The target was the protein component of ribonuclease P, the enzyme that trims the 5′ ends of precursor tRNAs, from an unclassified Anaerolineae bacterium. The site spanned several beta strands and their neighbouring helices and loops, mixing basic and nonpolar side chains.

Target sequence: MERRHRLTCSRQFQEVRRRGRSWSHPLLVLLALGNSLPYSRFGFLVGKRIGKAVMRNRVKRWMREAMRSRLADVFPGWDVVLIARAPIVRADLSNIKQALDSLLRQAGLMPEMPKTPHVTK

Starting antibody Fv: VH: QVQLQESGPGLVKPSETLSLTCTVSGGSIEIYEWSWIRQPPGKGLEWIGYIDDKGISDYNPSLKSRVTISVDTAKNQFSLNLNSVTAADTAVYYCARESMHIIGPSDYYEYMDVWGQGTPVTVSS VL: DIVMTQSPLSLPVTPGEPASMSCRSSQSLLASNGNNYLDWYLQKPGQSPQLLIYLASNRFSGVSDRFSGSGSGTNFTLKISRVEAEDVGVYYCMQGLEEPLTFGPGTKVDIK

All structures and binding outcomes here were computed, and none was measured. Numbering runs sequentially along each chain, without an antibody numbering scheme. Antibody residues are marked VH or VL, and all others belong to the target. Each design was compared with the parent sequence, the best one up to that point.

## Design 1: VH Pro105

Changing VH proline 105 to valine, in CDR-H3, was predicted to boost binding. Proline had only grazed the target, whereas valine packed against Thr8, Cys9 and Phe13, suggesting that a compact branched side chain fitted this patch. Elsewhere, VH Asp53 gained a salt bridge to Arg85 and VH Ile102 lost contact with Ser10. The replacement was kept.

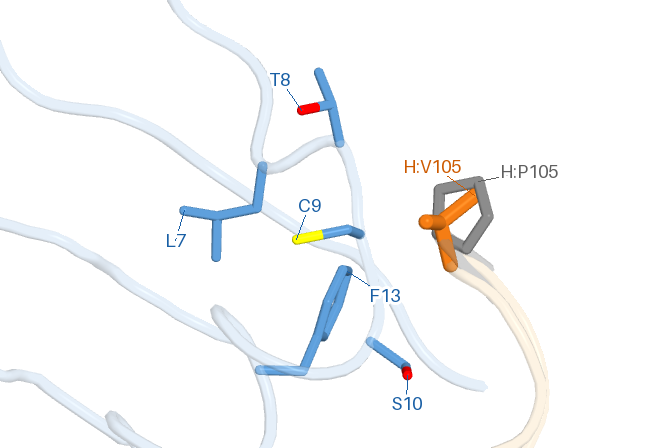
VH proline 105 (gray) to valine (orange), with target residues including Thr8, Cys9 and Phe13 in blue. These views use one predicted model apiece and draw its polar contacts as dashes; the discussion ignores those that don't recur across predictions.

## Design 2: VH Val105

With VH valine 105 to methionine, computed binding went down. Methionine touched Thr8 and Cys9 but lost Phe13, and the bridge from VH Asp53 to Arg85 disappeared. The long, flexible chain probably sat less well against the aromatic ring, and valine stayed.

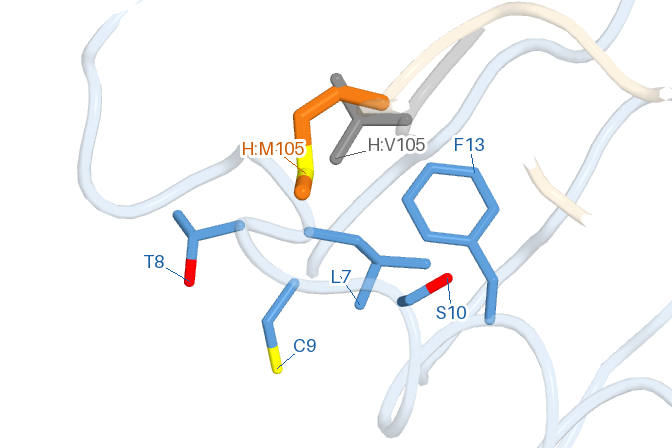
VH valine 105 to methionine, near Thr8, Cys9 and Phe13.

## Design 3: VH Ile102

Changing VH isoleucine 102 to leucine made the modelled interaction much weaker. Leucine retained Phe13 and Leu45 and picked up Ser10, but gave up Gln14 and Arg17. VH Val105 also lost Phe13, and VH Asp53 its salt bridge. As these side chains are isomers, shape was the likely issue. Isoleucine was retained.

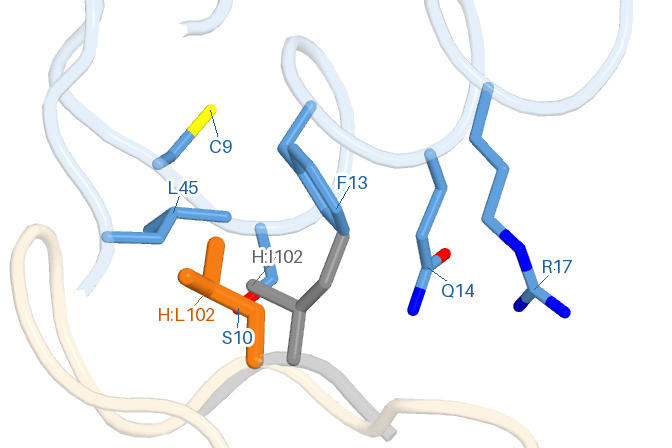
VH isoleucine 102 to leucine, among Ser10, Phe13, Gln14, Arg17 and Leu45.

## Design 4: VH Asp107

The design changing VH aspartate 107 to asparagine was expected to be a weaker binder. Aspartate had formed a salt bridge with Lys60, while the neutral amide only brushed Leu45, Val46 and Lys60. It apparently offered nothing in place of the ion pair, and new packing of VL Leu101 on Lys48 did not compensate. Aspartate stayed.

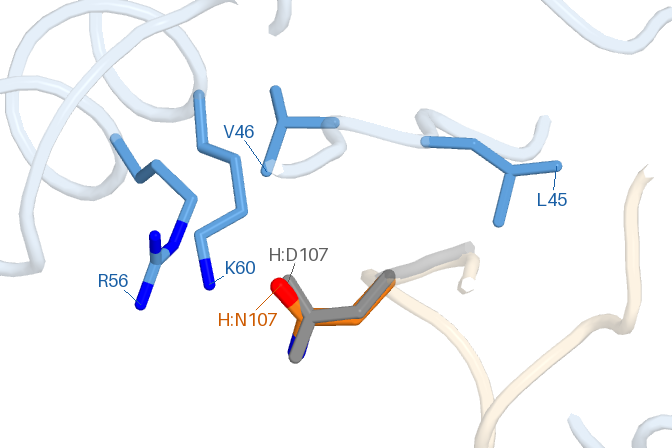
VH aspartate 107 to asparagine, near Val46, Arg56 and Lys60.

## Design 5: VH Ile31

Changing VH isoleucine 31 to threonine, in CDR-H1, left computed binding about level. Isoleucine had rested on Ser22, whereas threonine made no lasting contact. Meanwhile, VL Glu99 gained packing on Arg49 and VL Leu101 on Lys48. The Ser22 contact was either minor or offset by these gains, and the parent sequence stood.

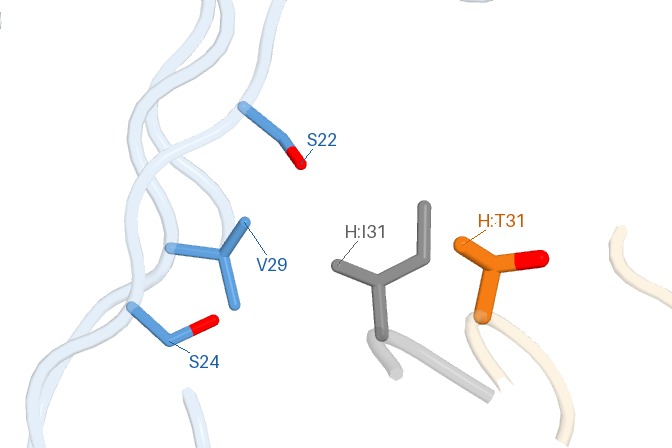
VH isoleucine 31 to threonine, beside Ser22, Ser24 and Val29.

## Design 6: VH Met100

The replacement of VH methionine 100 to threonine was predicted to diminish binding. Methionine had lain against Arg17 and Ile83, with its backbone hydrogen-bonded to Arg17. Threonine hydrogen-bonded to Arg17 but packed against neither, so it may have been too small and polar here. It was discarded.

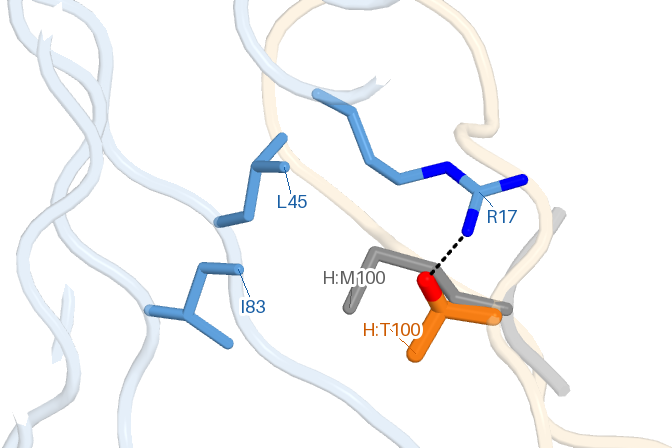
VH threonine in place of methionine 100, near Arg17, Leu45 and Ile83.

## Design 7: VH Tyr108

With VH tyrosine 108 to tryptophan, computed binding fell sharply. Tyrosine had packed against Leu45, Val46, Gly47 and Ile83 and shared a backbone hydrogen bond with Val46. The tryptophan complex could not be modelled reliably, so its contacts were unknown, though the larger ring may not have fitted. Tyrosine stayed.

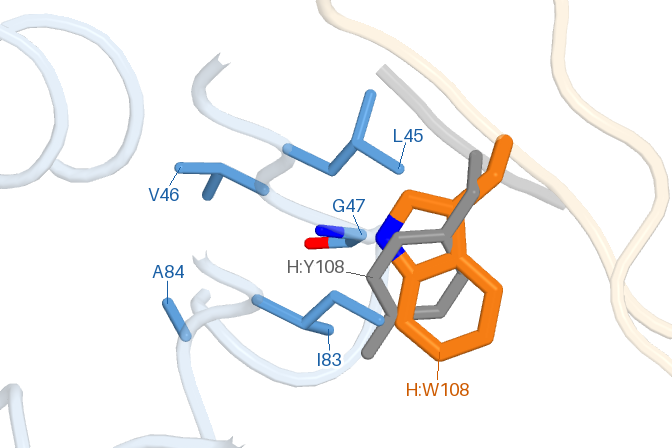
VH tyrosine 108 to tryptophan, by Leu45, Val46, Gly47 and Ile83.

## Design 8: VH Met100

Changing VH methionine 100 to isoleucine made the modelled interaction stronger. Its own contacts did not explain this, since only the packing on Arg17 survived. However, VH Ser99 gained a hydrogen bond to Arg17, VH Tyr108 gained one to the Ala84 backbone, and VH Asp52 packed on Arg85. Against that, VH Lys54 lost Arg85, VH Glu98 lost Lys48 and VH Ile102 lost Gln14.

Isoleucine, branched like threonine but larger and nonpolar, perhaps seated the loop better. This design became the parent sequence.

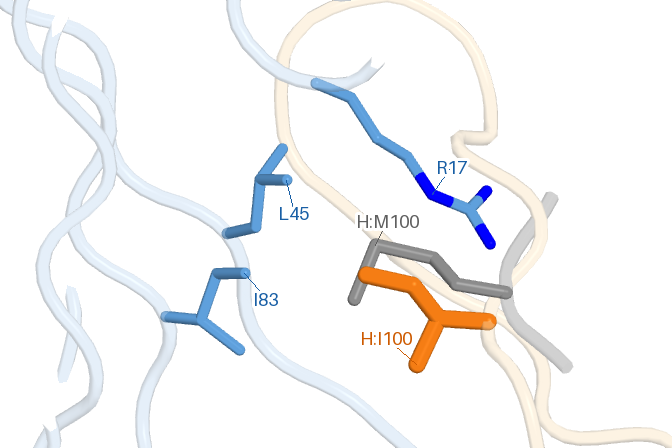
VH methionine 100 to isoleucine, near Arg17, Leu45 and Ile83.

## Design 9: VH Ile102

The design changing VH isoleucine 102 to methionine was expected to be a far weaker binder. Isoleucine had nestled against Phe13, Arg17 and Leu45, while methionine yielded no trustworthy bound structure. Together with the leucine result, this suggested that hydrophobicity alone was insufficient here. Isoleucine remained.

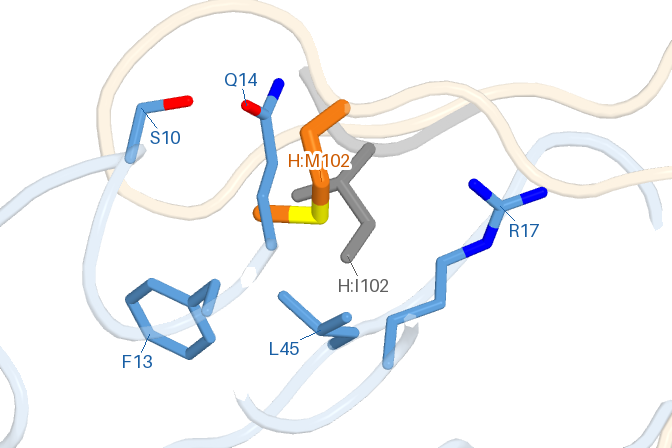
VH isoleucine 102 to methionine, near Phe13, Arg17 and Leu45.

## Design 10: VH Asp107

Changing VH aspartate 107 to phenylalanine was predicted to have little effect on binding. In this parent sequence, aspartate only skimmed Leu45, Val46 and Lys60. Phenylalanine packed against Val46 and Arg56, and VH Ser106 gained a hydrogen bond to Lys60. A charge thus seemed dispensable when packing could stand in for it. With no gain, aspartate was kept.

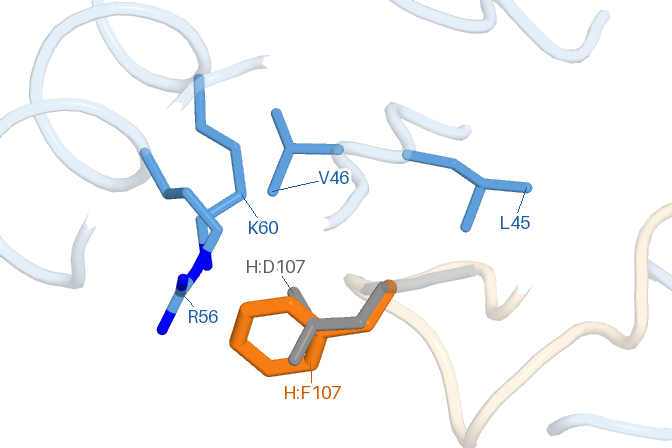
VH aspartate 107 to phenylalanine, near Val46, Arg56 and Lys60.

## Design 11: VL Leu101

Changing VL leucine 101 to serine, in CDR-L3, gave a design that was inferior by the score. Serine turned a glancing contact with Lys48 into a hydrogen bond, but VH Glu110 lost its salt bridge to that lysine. The exchange may have been a poor one, even though VL Glu98 gained a bridge to Lys52 and VH Ile102 regained Gln14. Leucine stayed.

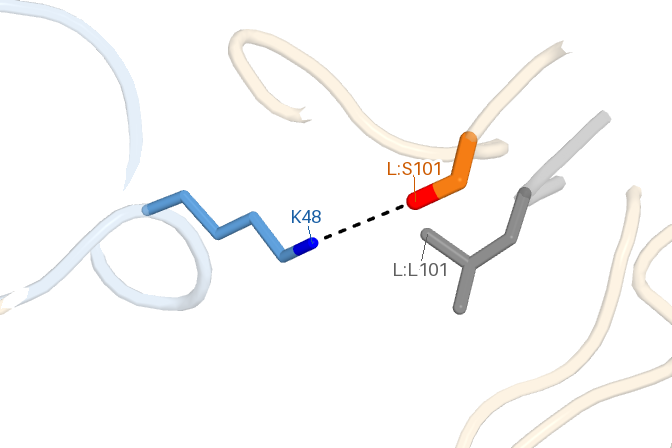
VL leucine 101 to serine, beside Lys48.

## Design 12: VL Ala31

With VL alanine 31 to aspartate, in CDR-L1, computed binding went up. Alanine had made no consistent contact, whereas aspartate formed a salt bridge with Arg56. The gain probably came from pairing a carboxylate with this helical arginine without sacrificing another contact. The replacement was carried forward.

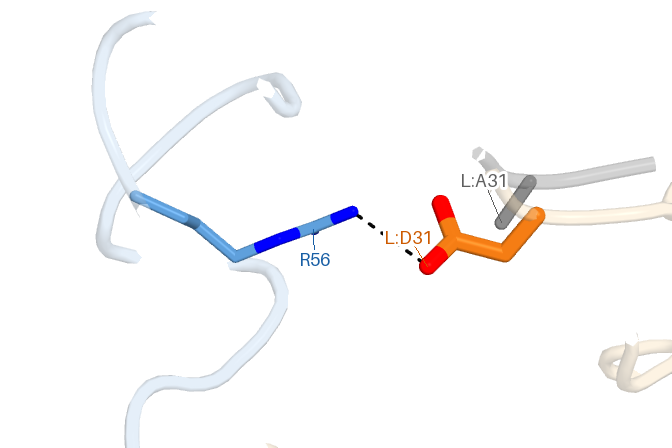
VL alanine 31 to aspartate, beside Arg56.

## Design 13: VH Glu33 and Ile56

Changing VH glutamate 33 to aspartate together with VH isoleucine 56 to serine was predicted to boost binding. The shorter acid kept the salt bridge to Arg49, and serine, in CDR-H2, still lay against Pro87. VH Ser99 and VH Ile100 lost their contacts with Arg17, and VH Glu110 its bridge to Lys48. The contacts did not account for the gain, and neither replacement could be credited alone. Both entered the parent sequence.

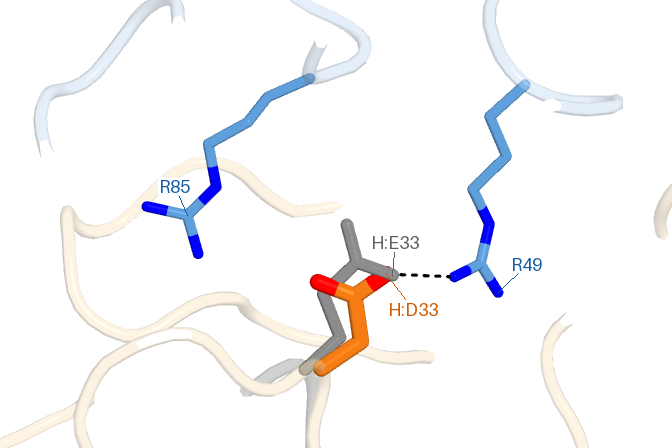
VH glutamate 33 to aspartate, near Arg49 and Arg85.

## Design 14: VH Asp52 and Val105

The modelled interaction got weaker when VH aspartate 52 to proline was combined with VH valine 105 to isoleucine. Isoleucine touched Cys9 and Phe13 as valine had, but proline lost the salt bridge and most of the packing with Arg85. Around it, VH Asp33 gained a bridge to Arg85, VH Lys54 traded packing on Ser24 and His25 for hydrogen bonds to Ser24, and VH Ser56 left Pro87. Disruption of CDR-H2 was a plausible cause, but the replacements were not tested separately. Neither was kept.

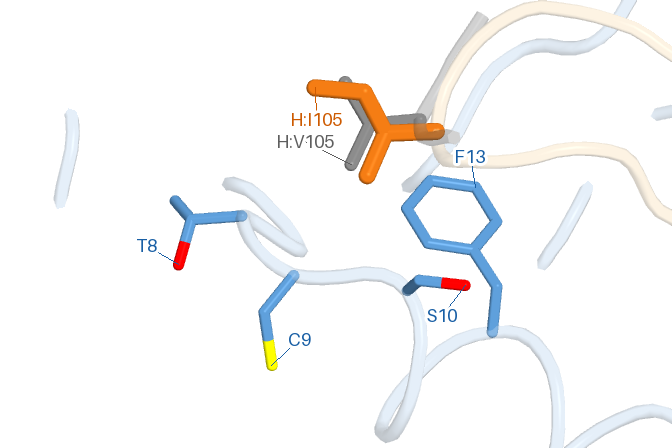
VH valine 105 to isoleucine, near Cys9 and Phe13.

## Design 15: VH Ser56

Changing VH serine 56 to proline lowered computed binding. Both residues packed against Pro87, so the contacts offered no explanation, although proline may have constrained the loop backbone unfavorably. Serine remained.

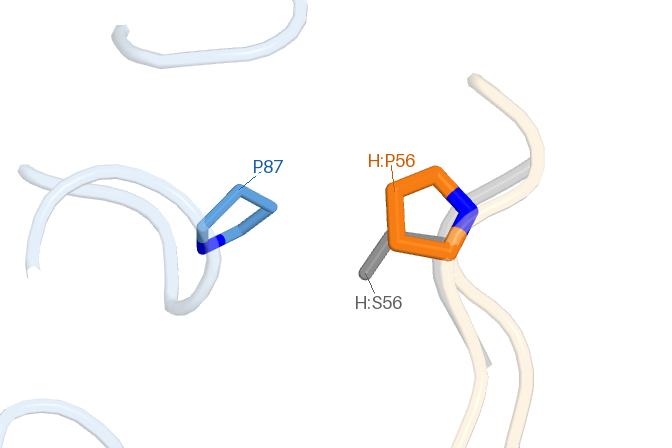
VH serine 56 to proline, beside Pro87.

## Design 16: VH Ser56 and Asp107

Pairing VH serine 56 to alanine with VH aspartate 107 to glutamate left the modelled interaction essentially unchanged. Alanine kept the Pro87 contact. Glutamate preserved the salt bridge that aspartate by then made with Arg56, and added packing on Val46 and Arg56. VH Ile100 shifted from Ile83 to Arg17, and VL Tyr37 met Lys48. Both replacements may have been neutral, or they may have cancelled out, and neither was adopted.

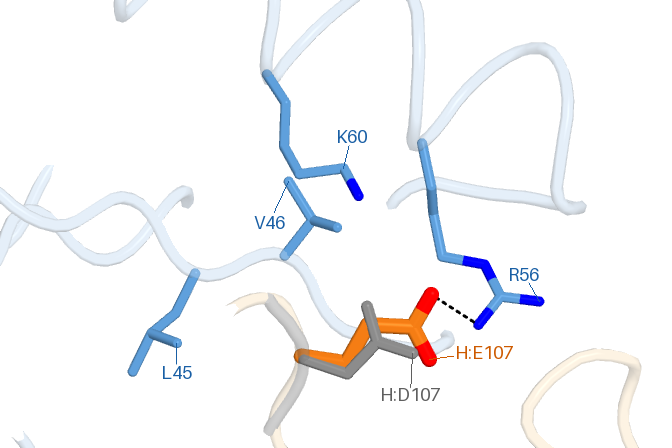
VH aspartate 107 to glutamate, near Val46, Arg56 and Lys60.

## The resulting antibody

Design 13 was the best overall. It carried VH Asp33, VH Ser56, VH Ile100, VH Val105 and VL Asp31, had a confidently modelled interface, and was expected to be a far stronger binder than the starting antibody.

Final sequence: VH: QVQLQESGPGLVKPSETLSLTCTVSGGSIEIYDWSWIRQPPGKGLEWIGYIDDKGSSDYNPSLKSRVTISVDTAKNQFSLNLNSVTAADTAVYYCARESIHIIGVSDYYEYMDVWGQGTPVTVSS VL: DIVMTQSPLSLPVTPGEPASMSCRSSQSLLDSNGNNYLDWYLQKPGQSPQLLIYLASNRFSGVSDRFSGSGSGTNFTLKISRVEAEDVGVYYCMQGLEEPLTFGPGTKVDIK

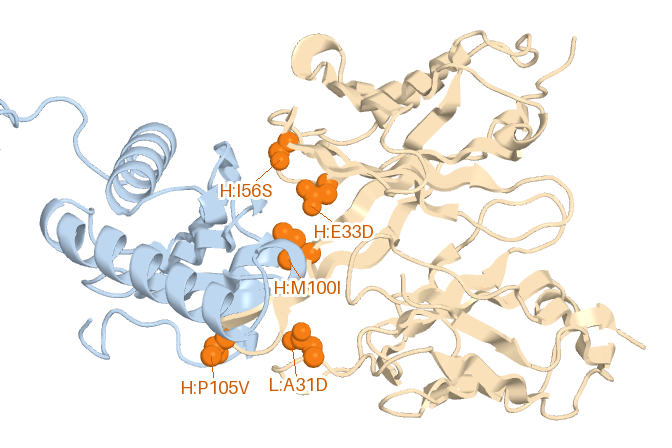
The final complex, with the target pale blue, the antibody pale orange and the changed side chains as orange spheres.

## What the predictions favored

The predictions favored a closely fitted CDR-H3. VH Ile102 against Phe13, Arg17 and Leu45, and VH Tyr108 along the stretch from Leu45 to Gly47, were the most sensitive positions tested. Branched nonpolar side chains also did best at VH 105, with valine on Cys9 and Phe13, and at VH 100, with isoleucine near Ile83. The backbones of VH Ser106 and VH Tyr108 hydrogen-bonded to that of Val46.

Around this core, the models favored acids facing the target's arginines. VH Asp33, VH Glu98, VH Glu110 and VL Glu99 met Arg49, VH Asp52 and VH Asp53 met Arg85, and VL Asp31 and VH Asp107 met Arg56. Of these, VL Asp31 alone was isolated as a gain, and VH 107 also tolerated phenylalanine.

The predictions argued against leucine or methionine at VH 102, tryptophan at VH 108, methionine at VH 105 and proline at VH 56. They also disfavored neutral polar substitutes at three positions: threonine at VH 100, asparagine at VH 107 and serine at VL 101.